The target is a MoaD/ThiS family protein from Desulfobacterales.

Target sequence: MISVNVKLYGTLPWRFQGYDPEKGLTVQLGQGARVLDLTEKLNIAPADTGVVAIDGRVAKPEERIRAGATIRIFQVAHGG

Starting nanobody, numbered sequentially along the chain: EVQLVESGGGLVQAGGSLRLSCVASGITISDDVMAWYRQPPGNERDWVATIFQEYINYADSVKGRFTVSRDNAKNTLYLQMNSLEPEDTATYYCWDDDNAIWGQGTLVTVSS

Backbone model:
């Protein structure tokens, strides 16, 4: 298992009771997890997922996540 | 000293425009996730917009009327507010998500 910190932006935090923007969420993932595995675990549909950044760098859904990473998930930029 | 200082607020009639500035000192904001929030009188602080690199998200209530931009040479974040309405009346705050710092706020009052 790996542990990551996730920050959510826009309206995405409304999905998580008690979300604290300063702390974010601590999420446990399987070893070798990818961005897609994270968004699936958080129940954020691809249609609602905008930019995802790992440690300040924009990442593709297939990109692997390292233990201790900070992941930022932005809402879709347009109505799509 | 690390701080964010908002300016450009004031009294404006409905339909008018204002440009807010948020100047950072003691830190560099060029690569940071930055945001604008607002707190209407007697209400909680609401999210307005977020900027990360070229990616910008807006709250539905301001989309099409407000524009966020950043001038990295001046270490400054901007909020251009057009077609202002009385419901836009609030204290506007700049937020640096990377450093967890709030600005002091600037009051915008939109009269009918």
């Amino acid at each position: 298992m790996i542990s990551v910190n996730v920050k959510l932006y826009g309206t995405l935090p409304w999905r998580f009771q008690g979300y604290d923007p300063e702390k974010g969420l601590t999420v446990q993932l399987g070893q070798g997890a990818r961005v897609l595995d994270l968004t699936e675990k958080l129940n954020i549909a691809p249609a609602d997922t905008g930019v995802v950044a790992i440690d300040g760098r924009v990442a593709k859904p297939e990109e692997r996540i390292r233990a201790g990473a900070t992941i930022r998930i932005f809402q879709v930029a347009h109505g799509g | 000293e690390v701080q964010l200082v908002e300016s450009g607020g004031g009294l404006v009639q409905a339909g008018g425009s204002l440009r807010l500035s948020c100047v950072a000192s003691g830190i560099t904001i060029s690569d940071d996730v930055m945001a604008w929030y607002r707190q209407p009188p007697g209400n909680e602080r609401d999210w307005v917009a977020t900027i990360f690199q070229e990616y910008i998200n807006y709250a539905d209530s301001v989309k099409g009327r407000f524009t966020v931009s950043r001038d990295n040479a001046k270490n400054t974040l901007y909020l251009q507010m057009n077609s202002l309405e009385p419901e836009d009346t609030a204290t506007y705050y700049c937020w640096d998500d990377d450093n967890a710092i709030w600005g002091q706020g600037t009051l915008v009052t939109v009269s009918s």

All structures and binding outcomes here are computed predictions, not measurements.

## Mutant 1: Y55W

Here's the takeaway for Y55W: predicted binding deteriorates from the starting design, our first incumbent. In the nanobody's CDR2, Y55 rests against the target's V51 and V58. Tryptophan ought to suit valines, yet the mutant cannot be placed reliably, so the larger ring may not fit.

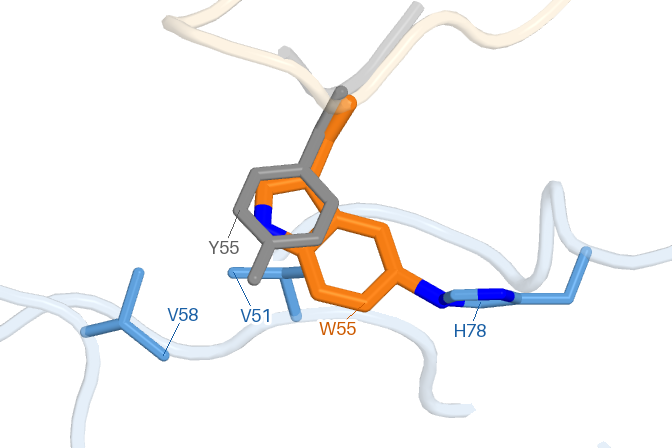
Y55W near target V51, V58 and H78, with the old side chain gray, the new one orange and target residues blue. In every panel, a dashed line is a polar contact in that particular model; the discussion ignores those that don't recur across predictions.

## Mutant 2: F52L+Y55H+D98L

F52L+Y55H+D98L has much lower predicted affinity than the incumbent. F52 in CDR2 covers the target's A53 and F74, while D98 in CDR3 forms a salt bridge with target R72. No dependable pose emerges. Shrinking the CDR2 side chains and removing that charge could each contribute.

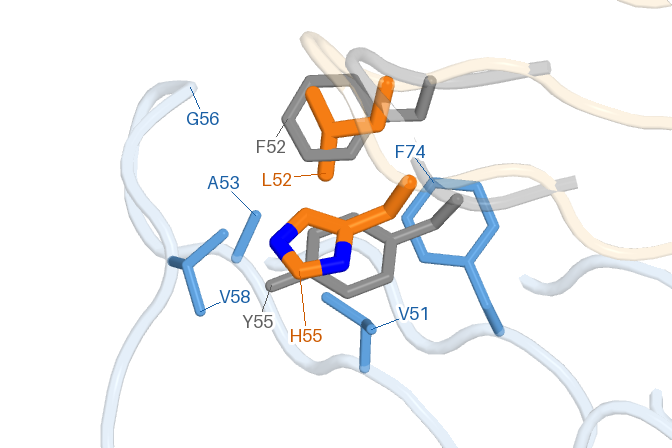
F52L and Y55H beside target V51, A53, V58 and F74.

## Mutant 3: D32H+D98N

The short version for D32H+D98N: worse binding is predicted. D32 in CDR1 has no lasting target contact, and asparagine at 98 gives up the charge that pairs with target R72. With the pose uncertain, neither change can be singled out.

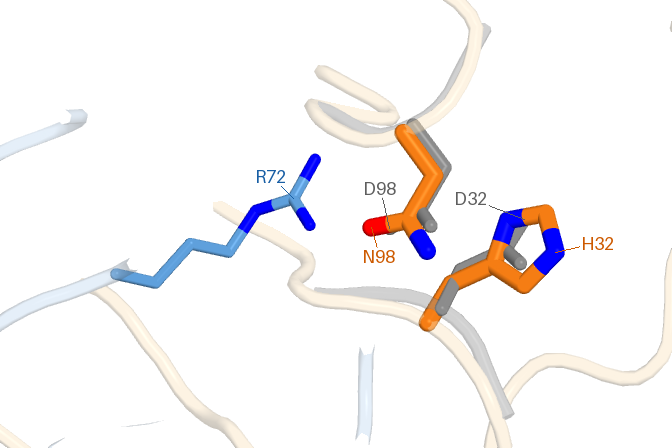
D32H and D98N with target R72.

## Mutant 4: N57R

With N57R, modelled binding deteriorates. The small CDR2 asparagine lies against target Q75. A long, positive arginine may be hard to accommodate there, although no trustworthy pose is available to show this.

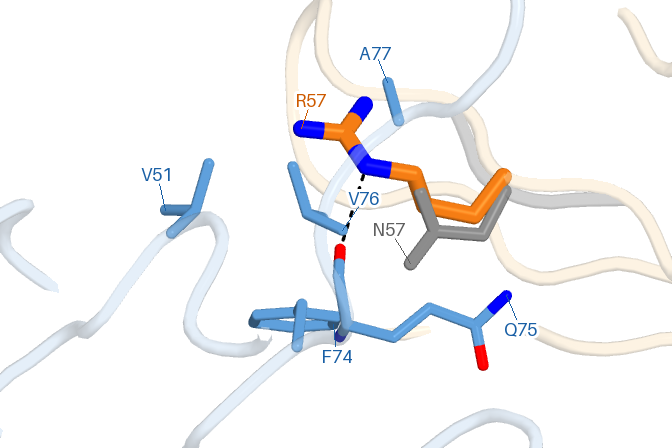
N57R near target F74, Q75, V76 and A77.

## Mutant 5: V33K+D97Y

For V33K+D97Y, computed affinity is far lower. V33 in CDR1 nestles against target Y9, R72 and F74. D97 in CDR3 forms salt bridges with target K7 and R72, a backbone hydrogen bond with K7, and a hydrogen bond with Y9. The mutant finds no convincing pose, plausibly because it adds a positive charge and removes a negative one beside a basic patch.

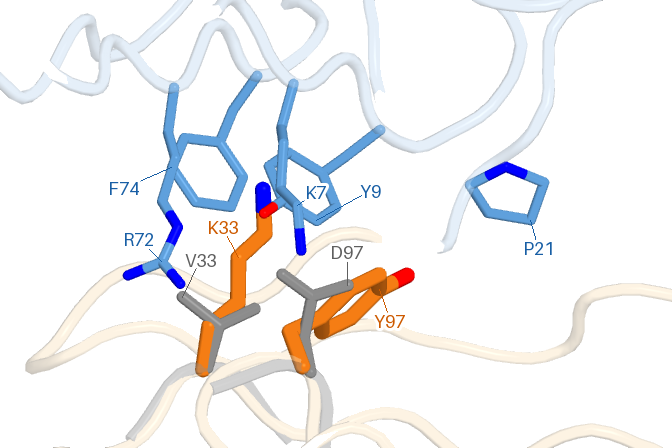
V33K and D97Y laid onto the earlier pose, with target K7, Y9, R72 and F74.

## Mutant 6: F52W+W95F+D98N

In short, F52W+W95F+D98N is predicted to bind better, and it becomes the incumbent. W52 keeps target A53 and F74 and also reaches G56 and V58, as a broader ring can on a nonpolar surface. In CDR3, F95 touches target P21 as well as E22, which W95 already met. N98 loses the salt bridge and only grazes target R72.

Nearby, the nanobody's T50 shifts from target F74 to Y9, and V33 leaves R72. The wider aromatic coverage may explain the gain, but no change is tested alone. The salt bridge at 98 appears dispensable in this combination.

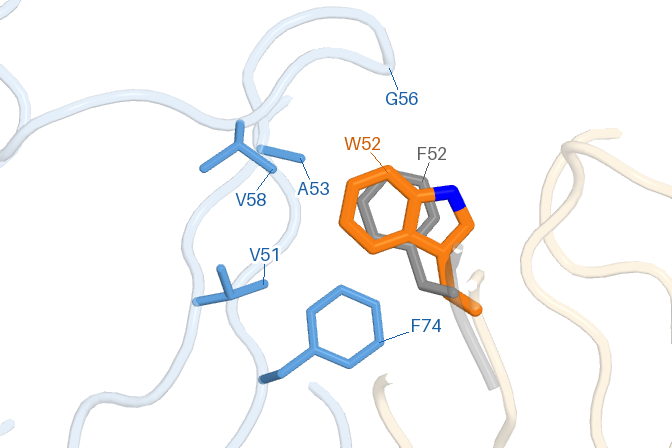
F52W against target A53, G56, V58 and F74.

## Mutant 7: D97T

The takeaway for D97T is that predicted binding deteriorates sharply, and the pose becomes unreliable. This single change is informative: threonine can still hydrogen-bond, but it cannot form salt bridges with target K7 and R72. The site probably needs aspartate's charge and shape.

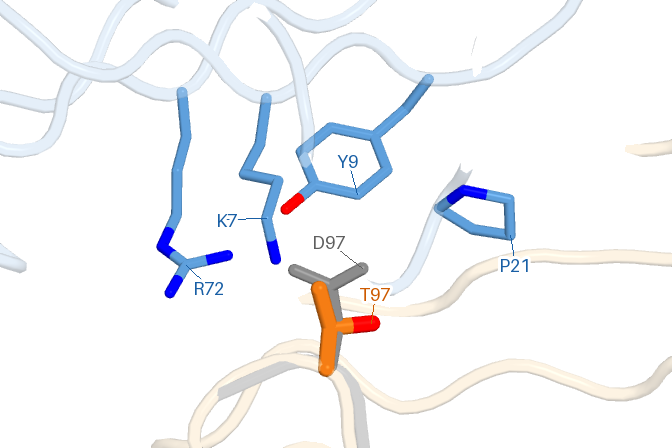
D97T laid onto the earlier pose, with target K7, Y9 and R72.

## Mutant 8: T50G+Y55L

Against the incumbent, T50G+Y55L has far lower expected affinity. In CDR2, T50 touches target Y9 and Y55 touches V51. Glycine removes one side chain and leucine shortens the other, which may leave gaps, though the mutant's placement is too uncertain to tell.

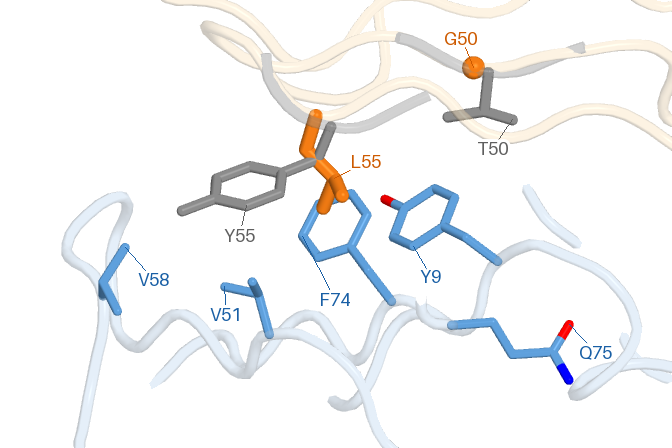
T50G and Y55L near target Y9, V51, V58 and F74.

## Mutant 9: Q53Y

The short version for Q53Y: better binding is predicted, so it is carried forward. Neither glutamine nor tyrosine at this CDR2 position holds a steady contact with the target, leaving the gain unexplained by the interface contacts.

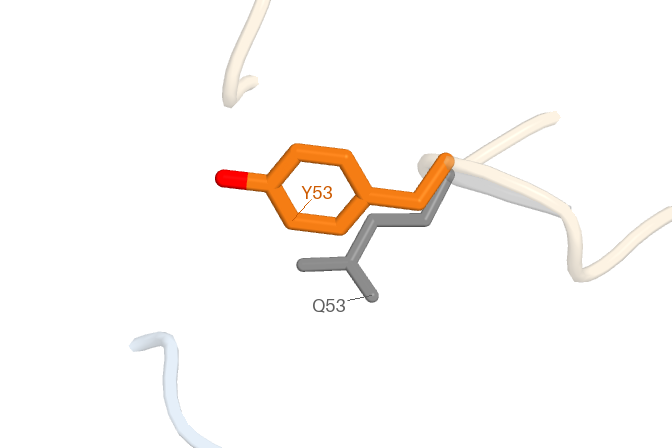
Q53Y, with no target residue close enough to draw.

## Mutant 10: D97S+N98E

With D97S+N98E, computed binding deteriorates badly, and no credible pose remains. Serine removes the charge facing target K7 and R72, while glutamate adds one where N98 only skims R72. An acid next door apparently cannot stand in for D97.

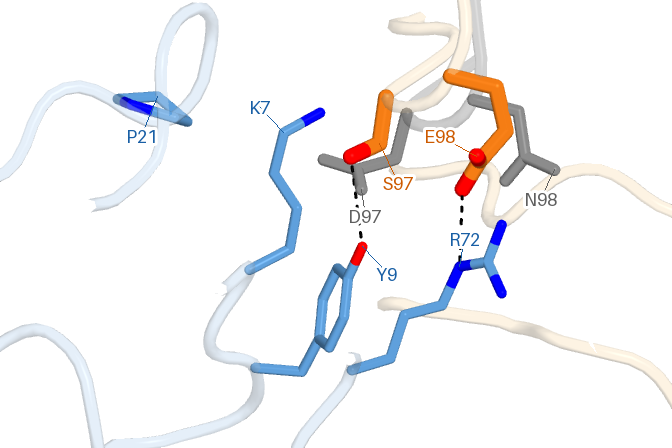
D97S and N98E near target K7, Y9 and R72.

## Mutant 11: V33W+Y55N

Predicted affinity for V33W+Y55N is much lower than the incumbent's. V33 fits against target Y9 and F74, where tryptophan could be too bulky. Asparagine at 55 offers little nonpolar surface to target V51 and V58. The pose is unresolved, and either change may be responsible.

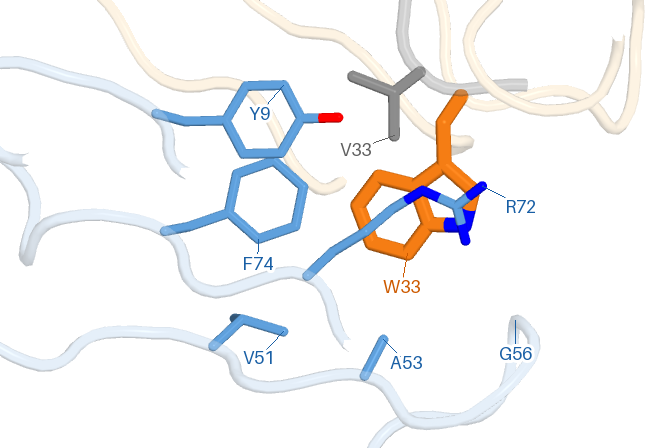
V33W near target Y9, R72 and F74.

## Mutant 12: V33E+Y55W+F95K

In brief, V33E+Y55W+F95K is expected to bind far worse, with no settled pose. Glutamate brings charge to V33's spot against target Y9 and F74, and Y55W has already fared poorly alone. Lysine at 95 could in principle pair with target E22, but sacrifices the ring lying against P21.

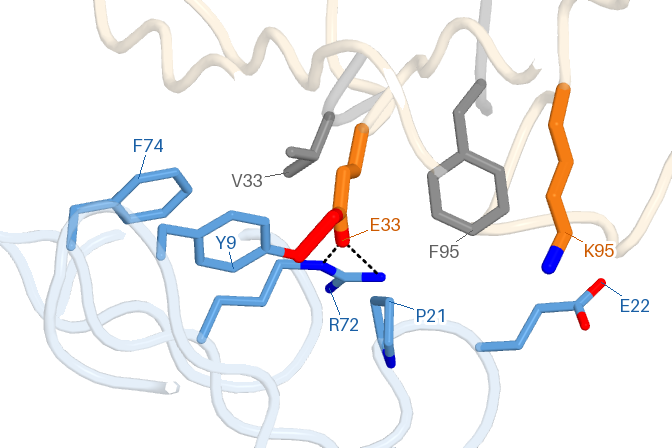
V33E and F95K near target Y9, P21, E22 and F74.

## Mutant 13: T50M+W52L+A100Y

Here's the takeaway for T50M+W52L+A100Y: modelled binding deteriorates greatly. Larger side chains replace T50, against target Y9, and CDR3's A100, against target E22. Leucine is unlikely to span W52's patch of target A53, G56, V58 and F74. As with the earlier leucine at 52, the pose is doubtful and other changes cloud the cause.

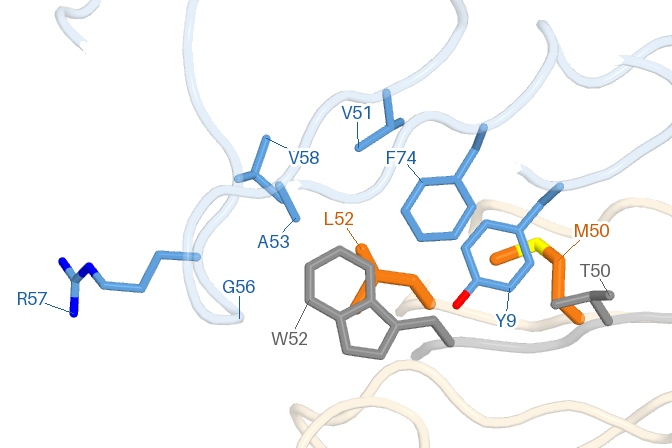
T50M and W52L near target Y9, A53, G56, V58 and F74.

## Mutant 14: T50Y+Y55E

T50Y+Y55E has higher predicted affinity and takes over as the incumbent. Where T50 meets only target Y9, Y50 also reaches G10 and F74 and hydrogen-bonds to the backbone of Q75. The nanobody's N57 loses its own hydrogen bond to that backbone and its close contact with Q75. E55 keeps target V51 but lets go of V58.

Tyrosine's pairing of a broad ring with a hydroxyl seems well suited here, although its contribution cannot be separated from that of E55.

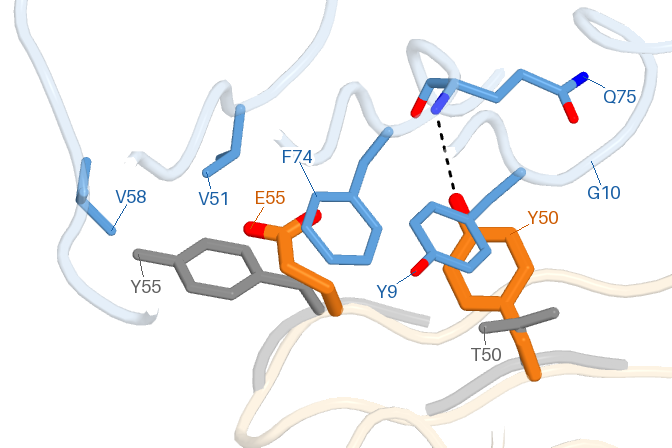
T50Y and Y55E with target Y9, G10, V51, F74 and Q75.

## Mutant 15: E55Y+N57L

The short version for E55Y+N57L: much worse binding is predicted. Y55 regains target V58. L57 presses against target Y9, F74, Q75 and A77, whereas N57 only brushes Q75, V76 and A77. The framework's W47 also gains a hydrogen bond to the backbone of target G10.

However, Y50 loses target G10, F74 and its hydrogen bond to Q75. Leucine may be crowding out the tyrosine, a reminder that new contacts can cost more valuable ones.

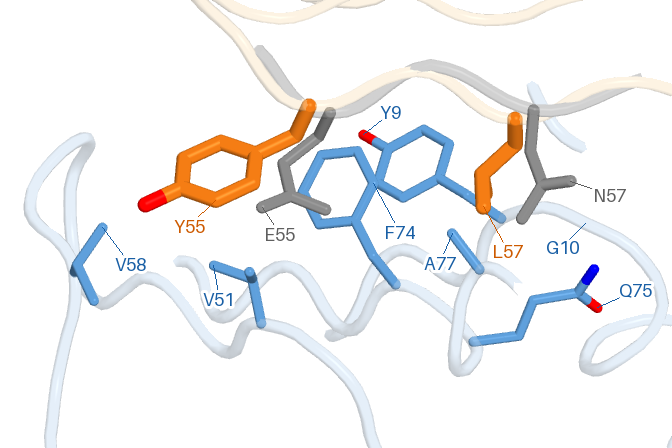
E55Y and N57L with target Y9, V51, V58, F74, Q75 and A77.

## Mutant 16: Y50G+N57D

With Y50G+N57D, expected binding deteriorates steeply. The nanobody adopts a different pose, with D57 against target W14 and G50 scarcely reaching it. Y50's contacts with target Y9, G10, F74 and Q75 are gone, suggesting that its ring helps hold the original orientation, though N57D may also contribute.

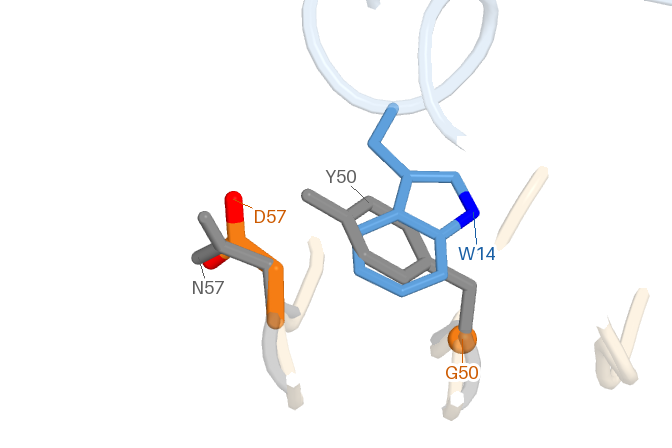
Y50G and N57D near target W14, with the old binder laid onto the new pose.

## The resulting design

Mutant 14 is the best overall, carrying T50Y+F52W+Q53Y+Y55E+W95F+D98N. Its interface is confidently modelled, and it is predicted to bind far better than the start.

Final sequence: EVQLVESGGGLVQAGGSLRLSCVASGITISDDVMAWYRQPPGNERDWVAYIWYEEINYADSVKGRFTVSRDNAKNTLYLQMNSLEPEDTATYYCFDDNNAIWGQGTLVTVSS

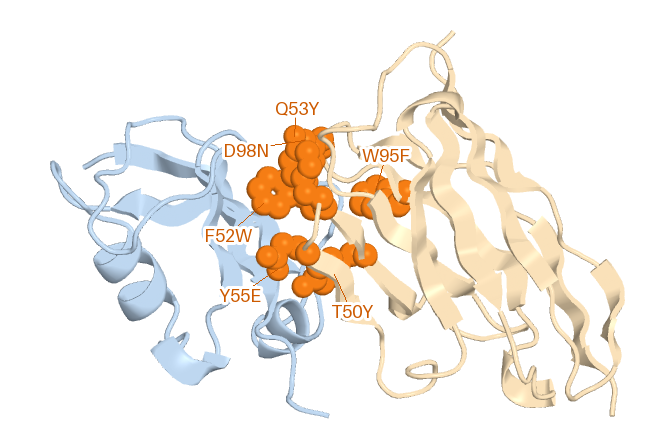
The final complex, with the target pale blue, the nanobody pale orange and side chains that differ from the start as orange spheres.

The predictions favor aromatic coverage of the target's strands and adjoining loops. The nanobody's Y50 meets target Y9, G10 and F74 while bonding to Q75's backbone, and W52 spans target A53, G56, V58 and F74. A compact, nonpolar V33 sits against target Y9 and F74, with W47 beside G10. Around target E22, the nanobody offers F95, which also covers P21, a small A100 and a hydrogen bond from framework W102.

The best-supported polar requirement is aspartate at 97, which in the final design pairs with target K7 and hydrogen-bonds to Y9. Position 98 can be neutral, glutamate is accepted at 55, and tyrosine is favored at 53 without direct contact.

The predictions argue against replacing D97, or placing tryptophan at 55 or arginine at 57. On evidence from combined changes only, they also disfavor charge or bulk at 33, glycine at 50, leucine at 52, and a side chain at 57 that competes with Y50.